# Changing a minibinder against a DUF2442 domain-containing protein

The target is a DUF2442 domain-containing protein from Desulfuromonadia.

Target sequence: MQQVDVLPDYRLFVRFLDGLEGYVNMKSFLFSDQVGVFVDLRDPDRFTQAALVYGAVTWPGDLDLAPDAMYDQIKAVGEWNLD

Starting binder sequence: GISEKQAKEILKVISKFLYFKVVRELYSKKELVKLVLKYGKKYPSPKIVKVFIASASFRSYKKVKNPKNLSKKEKKEFKKRFVKNLKKYFGIKN

The predicted pose of the binder on its target:
């Protein structure tokens, strides 16, 4: 059972079923030219609606972040910076 | 955009992911390199391209009931879903 907590400044705290945990930093990505479909998350009211759906961080509009990619980065580095 | 070398490196990493298994079995390596280059053409960051490809695969995988035994119909529908999700993440309209 994974956990996701929304933090200030476009950050998340996540914990995986095996106890691995870390931070996800999205501010740089969200305000980049490469934001794509995630552009609506620049609105804090939308960003704070992050929830767990099928063990993945999900926003309204069926926007998921791949849990394997998140796990891989947190395991390797201790955090995940989308940049 | 990303290079062919970067596309191959992205695929090397994500091919180990659980949720990429079905994509890996349905597309040849050559086809996947072409897809990554096609969708990554206007995205210079290989990290972002990797995330978008992996997320499209994860979203397509969520509806697969038995990933070890997909019918011909299920494989065709998965491929359609995967392309639809790729277009969504990379911001390409139909």
């Amino acid at each position: 059972m994974q956990q996701v907590d929304v933090l200030p400044d476009y950050r998340l705290f996540v914990r995986f079923l095996d106890g691995l945990e870390g931070y996800v930093n999205m501010k740089s990505f969200l305000f980049s030219d490469q934001v794509g479909v995630f552009v609506d998350l620049r609105d804090p009211d939308r960003f704070t609606q992050a929830a767990l759906v099928y063990g993945a961080v999900t926003w309204p509009g069926d926007l998921d972040l791949a849990p394997d990619a998140m796990y891989d980065q947190i395991k390797a580095v201790g955090e995940w910076n989308l940049d | 955009g990303i290079s062919e070398k970067q596309a191959k490196e992205i695929l090397k990493v994500i091919s180990k992911f659980l949720y990429f298994k079905v994509v890996r079995e349905l597309y040849s390596k050559k086809e996947l390199v072409k897809l990554v280059l096609k969708y990554g053409k206007k995205y210079p960051s290989p990290k972002i391209v990797k995330v978008f490809i992996a997320s499209a695969s994860f979203r397509s995988y969520k509806k697969v009931k038995n990933p070890k035994n997909l019918s011909k119909k299920e494989k065709k529908e998965f491929k359609k879903r995967f392309v639809k999700n790729l277009k969504k993440y990379f911001g390409i309209k139909n």

All structures and effects described here were computed rather than measured, and they remain unverified predictions.

## The surface around target P67 and D68

After F58Y, in the binder's fourth helix, the interface was plausibly less stable than in the starting design. F58 had rested against target A56, D64 and P67. Tyrosine adds only a hydroxyl, yet the variant could not be placed confidently on the target, which left the cause unclear. The starting design remained the running best.

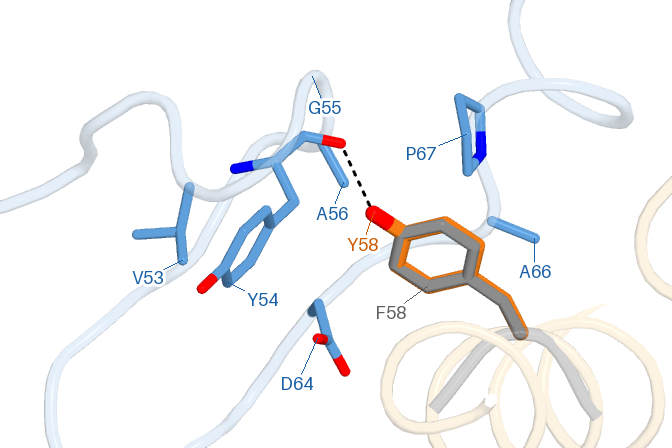
F58Y near target A56, D64 and P67, with the old side chain gray, the new one orange and target residues blue. The close-ups each come from a single predicted structure, whose polar contacts are dashed; the text counts only contacts that most of the models share.

The F17V variant, changed in a binder loop, was predicted to be the weaker binder and was dropped. F17 had covered target D68, A69 and D72. No reliable pose emerged with valine, whose short, branched side chain may not have reached across that surface.

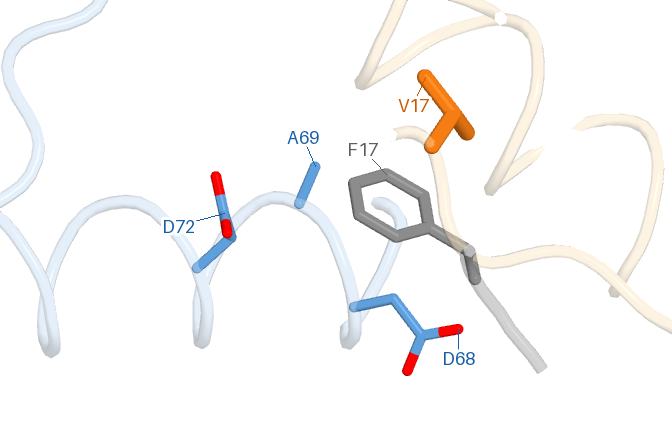
F17V, laid onto the earlier design's pose, beside target D68, A69 and D72.

The binder bearing L18K/G40A/F58Y was expected to stick better than the running best, and replaced it. In the second helix, K18 kept the leucine's backbone hydrogen bond to target D68, while loop position 40 made no steady contact before or after. Y58 retained the phenylalanine's packing and added a hydrogen bond to the backbone of target Y54, and binder S55 gained one to the backbone of target D64. Since F58Y alone had fared worse, its companions apparently mattered, perhaps because lysine suited the acidic surroundings or alanine stiffened the loop.

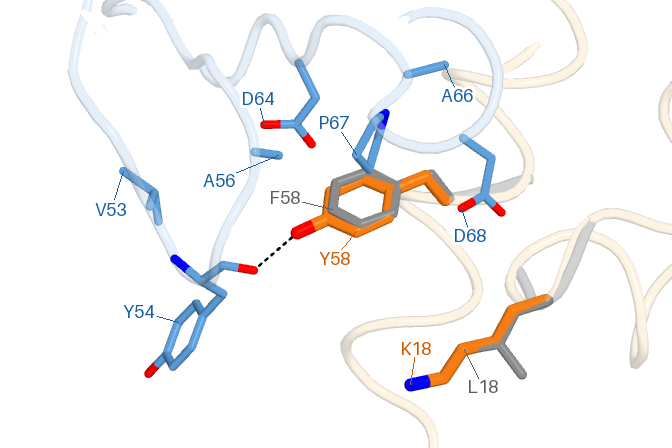
F58Y and L18K with target Y54, A56, D64, P67 and D68.

With F17H/S45D/V51I in place, the binder was predicted to fall far below the running best. Binder F17 had lain on target D68, A69 and D72, loop residue S45 had made a backbone hydrogen bond to target Q34, and V51, in the fourth helix, had touched target W80. The variant yielded no trustworthy pose. Adding aspartate near an acidic target may have hurt, but the three changes could not be separated, and none was kept.

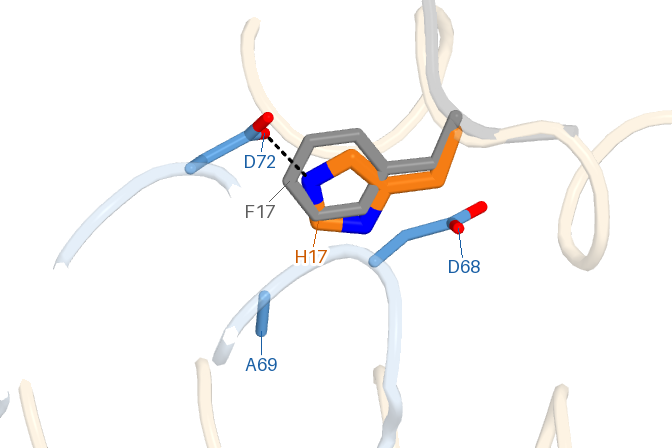
F17H beside target D68, A69 and D72.

## The hydrophobic patch around target F29

After F52V, the modelled interface was far less stable, and the change was discarded. From the fourth helix, F52 had nestled against target F29 and F38. The valine variant had no dependable placement, suggesting that this aromatic patch needed a longer hydrophobic partner.

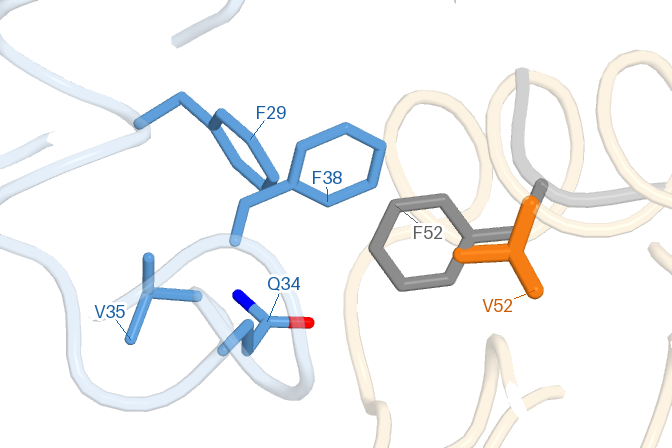
F52V near target F29 and F38.

The V51L variant was predicted to be neither stronger nor weaker, so valine stayed. Where V51 had touched only target W80, leucine also reached F29, L65 and L82, and binder Y89 picked up target V37. The patch evidently had room for a larger side chain, but broader contact brought no clear benefit.

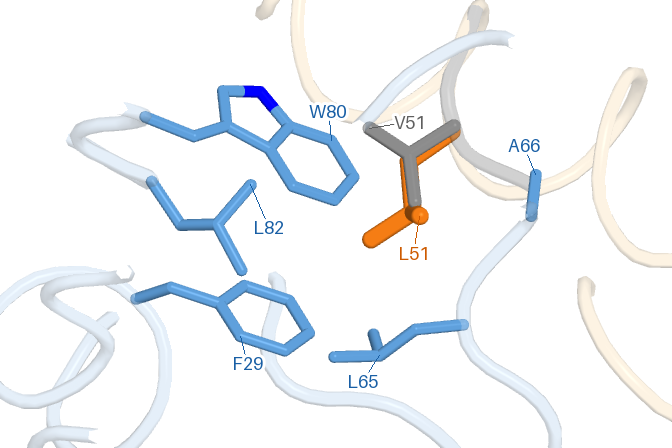
V51L among target F29, L65, W80 and L82.

## Helices 4 and 5 and the strand at target D62

The binder bearing K88R, in the fifth helix, was expected to hold the target better and became the running best. Arginine made hydrogen bonds to the backbone of target G61 and D62, as lysine had, while neighboring binder Y89 gained packing on target V37 and L63. The guanidinium group, with its several hydrogen-bond donors, may have seated this helix more firmly.

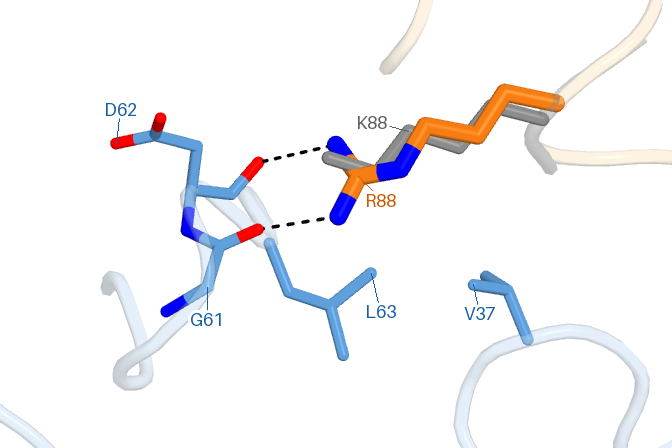
K88R with target V37, G61, D62 and L63.

With I53L in place, the binder was predicted to underperform the running best by a wide margin. I53, in the fourth helix, had no steady target contact, and the variant lacked a convincing pose. Interface contacts did not explain the loss; the shape of isoleucine may have mattered to the binder's own packing. It was retained.

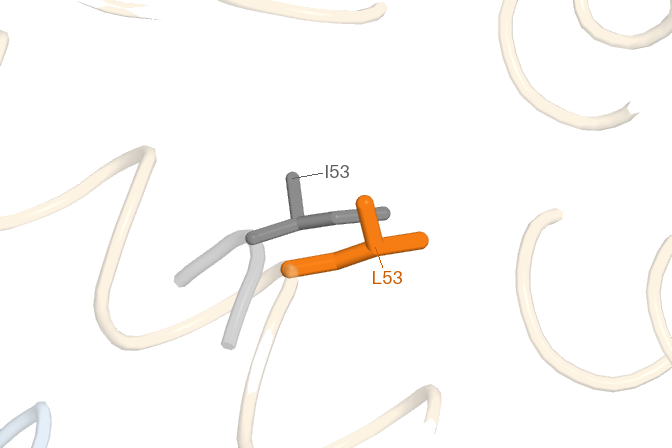
I53L, with no target residue close enough to be drawn.

After R59K, also in the fourth helix, the interface was plausibly more stable, and the change was carried forward. Arginine had leaned on target D62 and formed salt bridges with D62 and D64. Lysine kept both bridges and traded the packing for a hydrogen bond to the D62 backbone. Binder K62 also gained a bridge to target D62, so the slimmer side chain perhaps let two positive charges share this acidic strand.

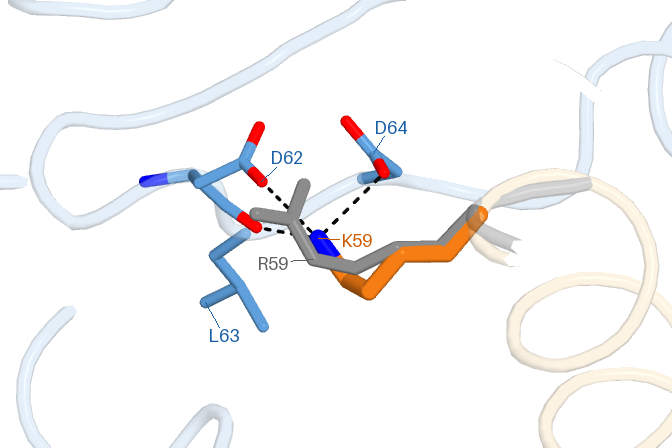
R59K facing target D62, L63 and D64.

The Y58N variant was computed to be much the weaker binder and was set aside. Y58 had packed on target Y54, A56, D64 and P67 and hydrogen bonded to the Y54 backbone. Asparagine only grazed A56, D64 and P67. Binder Y19 also lost its packing on P67 and its backbone hydrogen bond to target D68, suggesting that the ring had supported neighboring contacts.

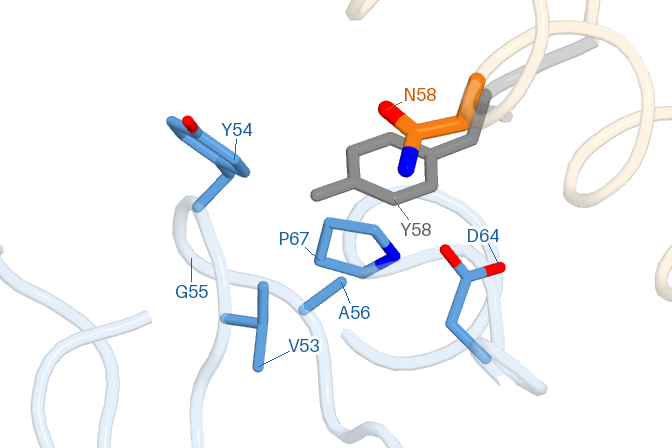
Y58N near target Y54, A56, D64 and P67.

## The loop at target Q34 and the surfaces beyond it

The binder bearing P44R was expected to stick better than the running best, and took its place. This loop proline had simply rested on target Q34. Arginine preserved that contact and added a backbone hydrogen bond to Q34 and a salt bridge with target D33, while binder F52 reached target G36. The change plausibly supplied two things proline lacks: a positive charge and a backbone NH.

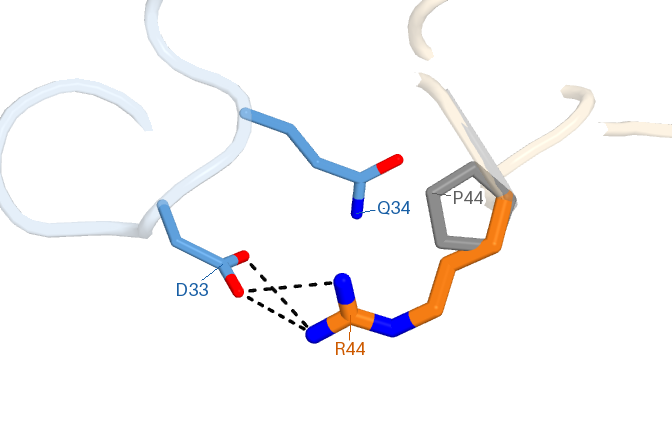
P44R beside target D33 and Q34.

With F52M in place, the binder appeared in the prediction to match the running best, and phenylalanine stayed. Methionine still met target F29 and F38, though not G36. Binder I48 lost contact with target Q34, and binder K62 with target Y54. Set beside F52V, this suggested that hydrophobic reach mattered more here than aromaticity.

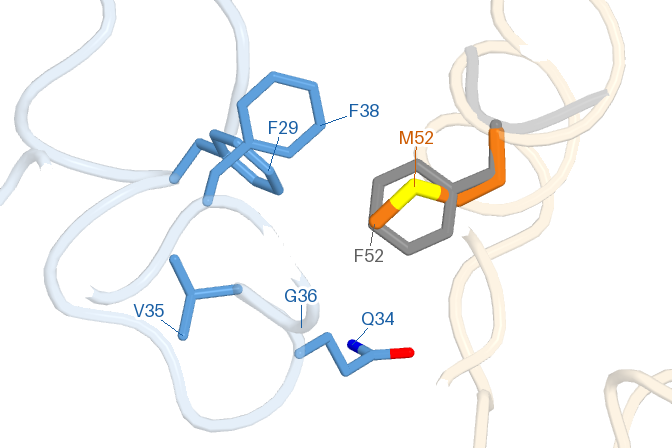
F52M near target F29, G36 and F38.

After S45H, the predicted interface was far less stable, and serine was kept. Histidine preserved the backbone hydrogen bond to target Q34 and added packing and another hydrogen bond there. However, binder F52 lost target G36 and binder Y89 lost target L63. The bulkier residue may have shifted the binder, though the contacts did not clearly account for so large a drop.

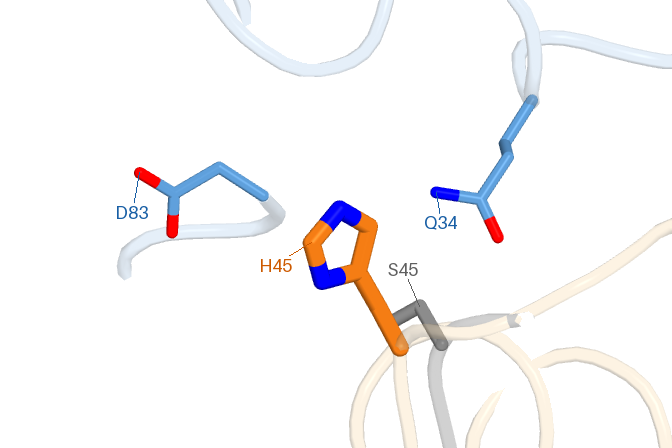
S45H with target Q34 and D83.

The Y58Q variant was predicted to bind far more weakly and was not adopted. Of the tyrosine's packing partners, target Y54, A56, D64 and P67, glutamine kept only P67. Binder Y19 lost its hold on target P67 and D68. As with asparagine, a polar amide seemed a poor substitute for a broad ring.

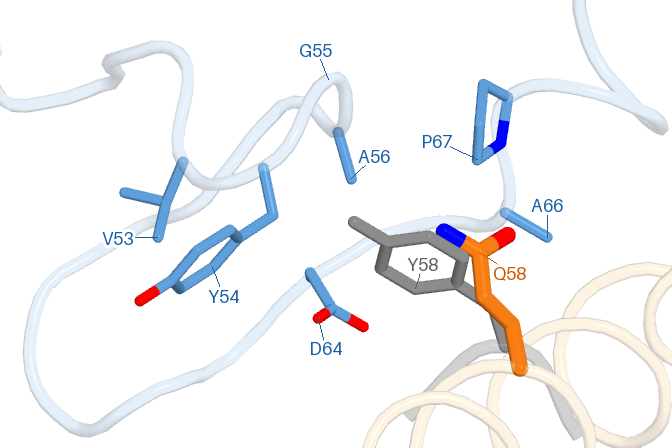
Y58Q near target Y54, A56, D64 and P67.

The binder bearing F17L/R44L/K62V was expected to stick far worse, and the running best stood. L17 touched target D68 and A69 but no longer D72. L44 still packed on target Q34, without the backbone hydrogen bond or the bridge to D33. In the fourth helix, V62 gave up the lysine's packing on target Y54 and its bridges to target D62 and D64. Removing two positive charges facing aspartates was a likely cause, although this variant isolated no single change.

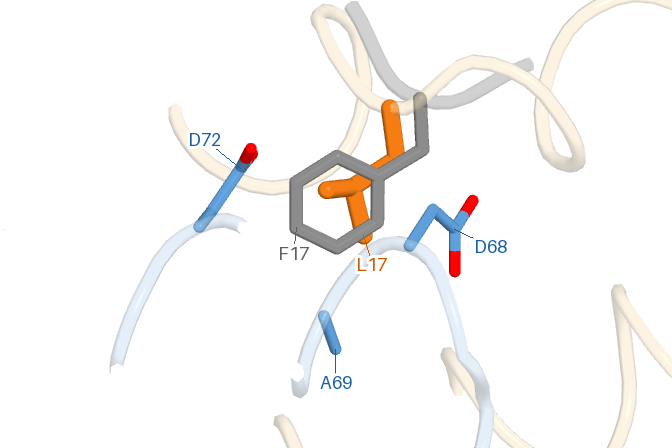
F17L beside target D68, A69 and D72.

With Y43H in place, the binder was computed to trail the running best badly, so this loop tyrosine remained. Both residues packed on target Q34, but with histidine, binder F52 lost target G36 and binder K62 lost target Y54. These modest differences explained little; the larger ring may have helped position the loop.

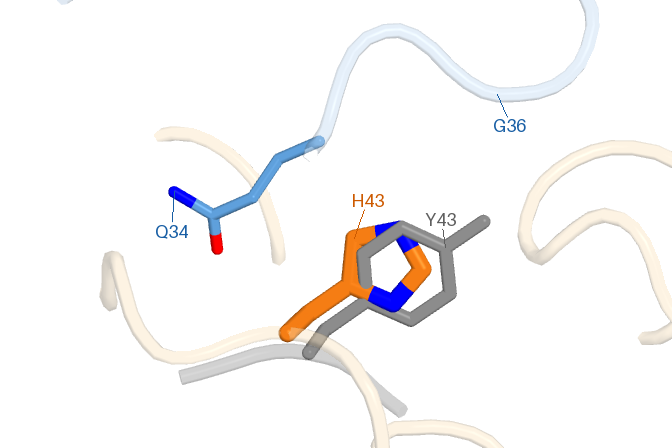
Y43H near target Q34 and G36.

After Y43H/V51W/Y58M, the modelled interface was far less stable, and all three changes were dropped. H43 still touched target Q34. W51 extended the valine's contact with target W80 to F29, F38, L65 and L82, and hydrogen bonded to the D64 backbone. M58 kept target A56, D64 and P67 but lost Y54, and binder Y19 lost its backbone hydrogen bond to target D68. Because Y43H alone had caused a large drop, the other two changes could not be judged.

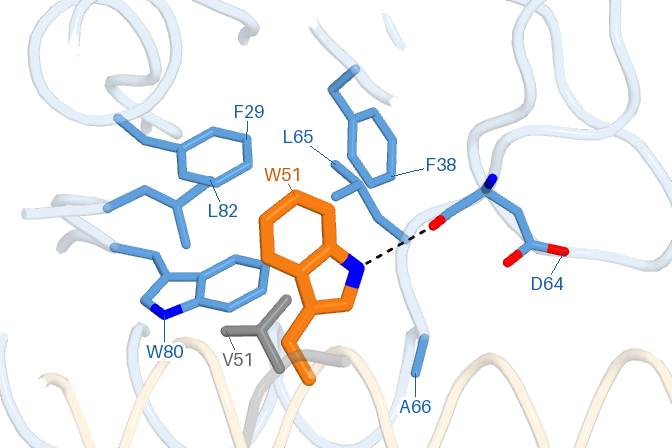
V51W among target F29, F38, L65, W80 and L82.

## The helix at target D68

The F17L variant was predicted to be the stronger binder and became the running best. Leucine covered target D68, A69 and D72, as phenylalanine had. Binder K47 and I48 gained packing on target D83, and binder V51 on target L82, while contacts with target A66 and Y54 were lost from binder S55 and K62. Leucine perhaps offered the reach that valine lacked while letting the binder settle differently. The result also pointed to R44L, K62V or both as the trouble in the earlier combination.

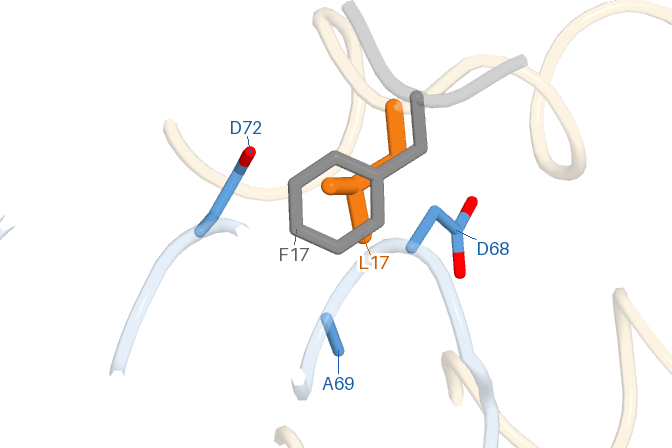
F17L with target D68, A69 and D72.

The binder bearing Y19E/Y58W/R88N was expected to stick far worse and was discarded. Y19, in the second helix, had packed on target P67 and D68. Glutamate lost P67 and, despite hydrogen bonds to the D68 and A69 backbone, put a negative charge beside D68. W58 kept the tyrosine's packing, adding target Y54 and a hydrogen bond to D64. N88 lost the arginine's bonds to target G61 and D62 and merely brushed V37, whose backbone hydrogen bond with binder Y89 also disappeared. Repulsion and a loosened fifth helix were plausible causes, but neither was tested alone.

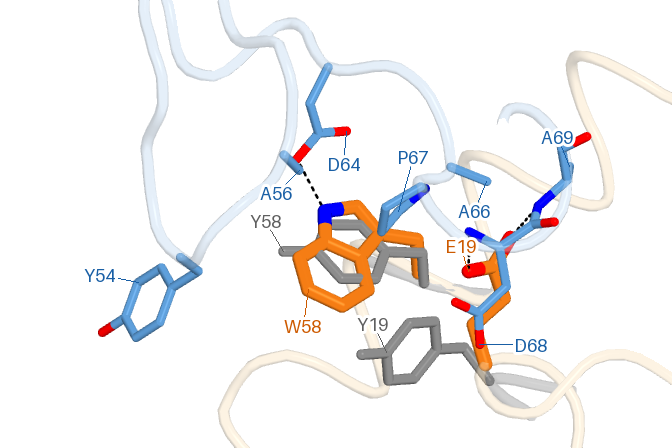
Y58W and Y19E near target Y54, D64, P67, D68 and A69.

## The whole interface

The best design overall carried F17L/L18K/G40A/P44R/F58Y/R59K/K88R. It had a confidently modelled interface and was predicted to bind far better than the starting design.

Final binder sequence: GISEKQAKEILKVISKLKYFKVVRELYSKKELVKLVLKYAKKYRSPKIVKVFIASASYKSYKKVKNPKNLSKKEKKEFKKRFVKNLKRYFGIKN

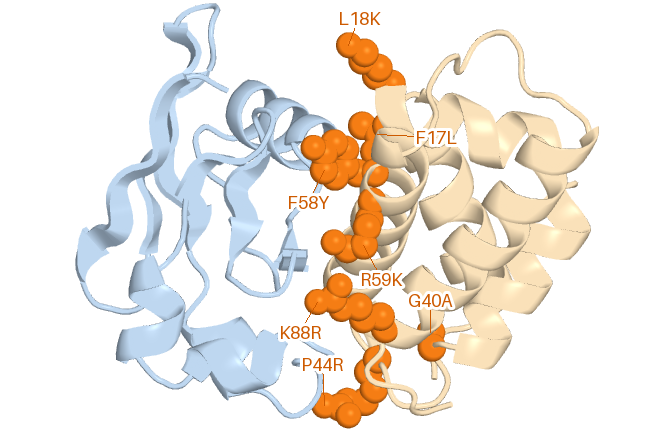
The final complex, with the target pale blue, the binder pale orange and side chains that differ from the start shown as orange spheres.

The predictions favored hydrophobic side chains of sufficient reach. At binder position 52, against target F29 and F38, that meant phenylalanine or methionine. At 17, over target D68, A69 and D72, leucine did best. Position 58 favored an aromatic ring over target A56, D64 and P67, with tyrosine succeeding only alongside L18K/G40A. Near target W80, valine at 51 was enough.

Around this packing, the predictions favored positive charge and backbone hydrogen bonds: binder R44 at target D33 and Q34, binder K59 and K62 at target D62 and D64, and binder R88 at the backbone of target G61 and D62. Binder Y19 and Y89 held target P67 and D68, and V37 and F38, respectively.

They disfavored valine at 17 or 52, amides at 58, histidine at 43 or 45, and leucine at 53, even though that position lay outside the interface. Adding acidic residues or removing the salt-bridging ones also looked unfavorable, although that evidence came only from combined changes.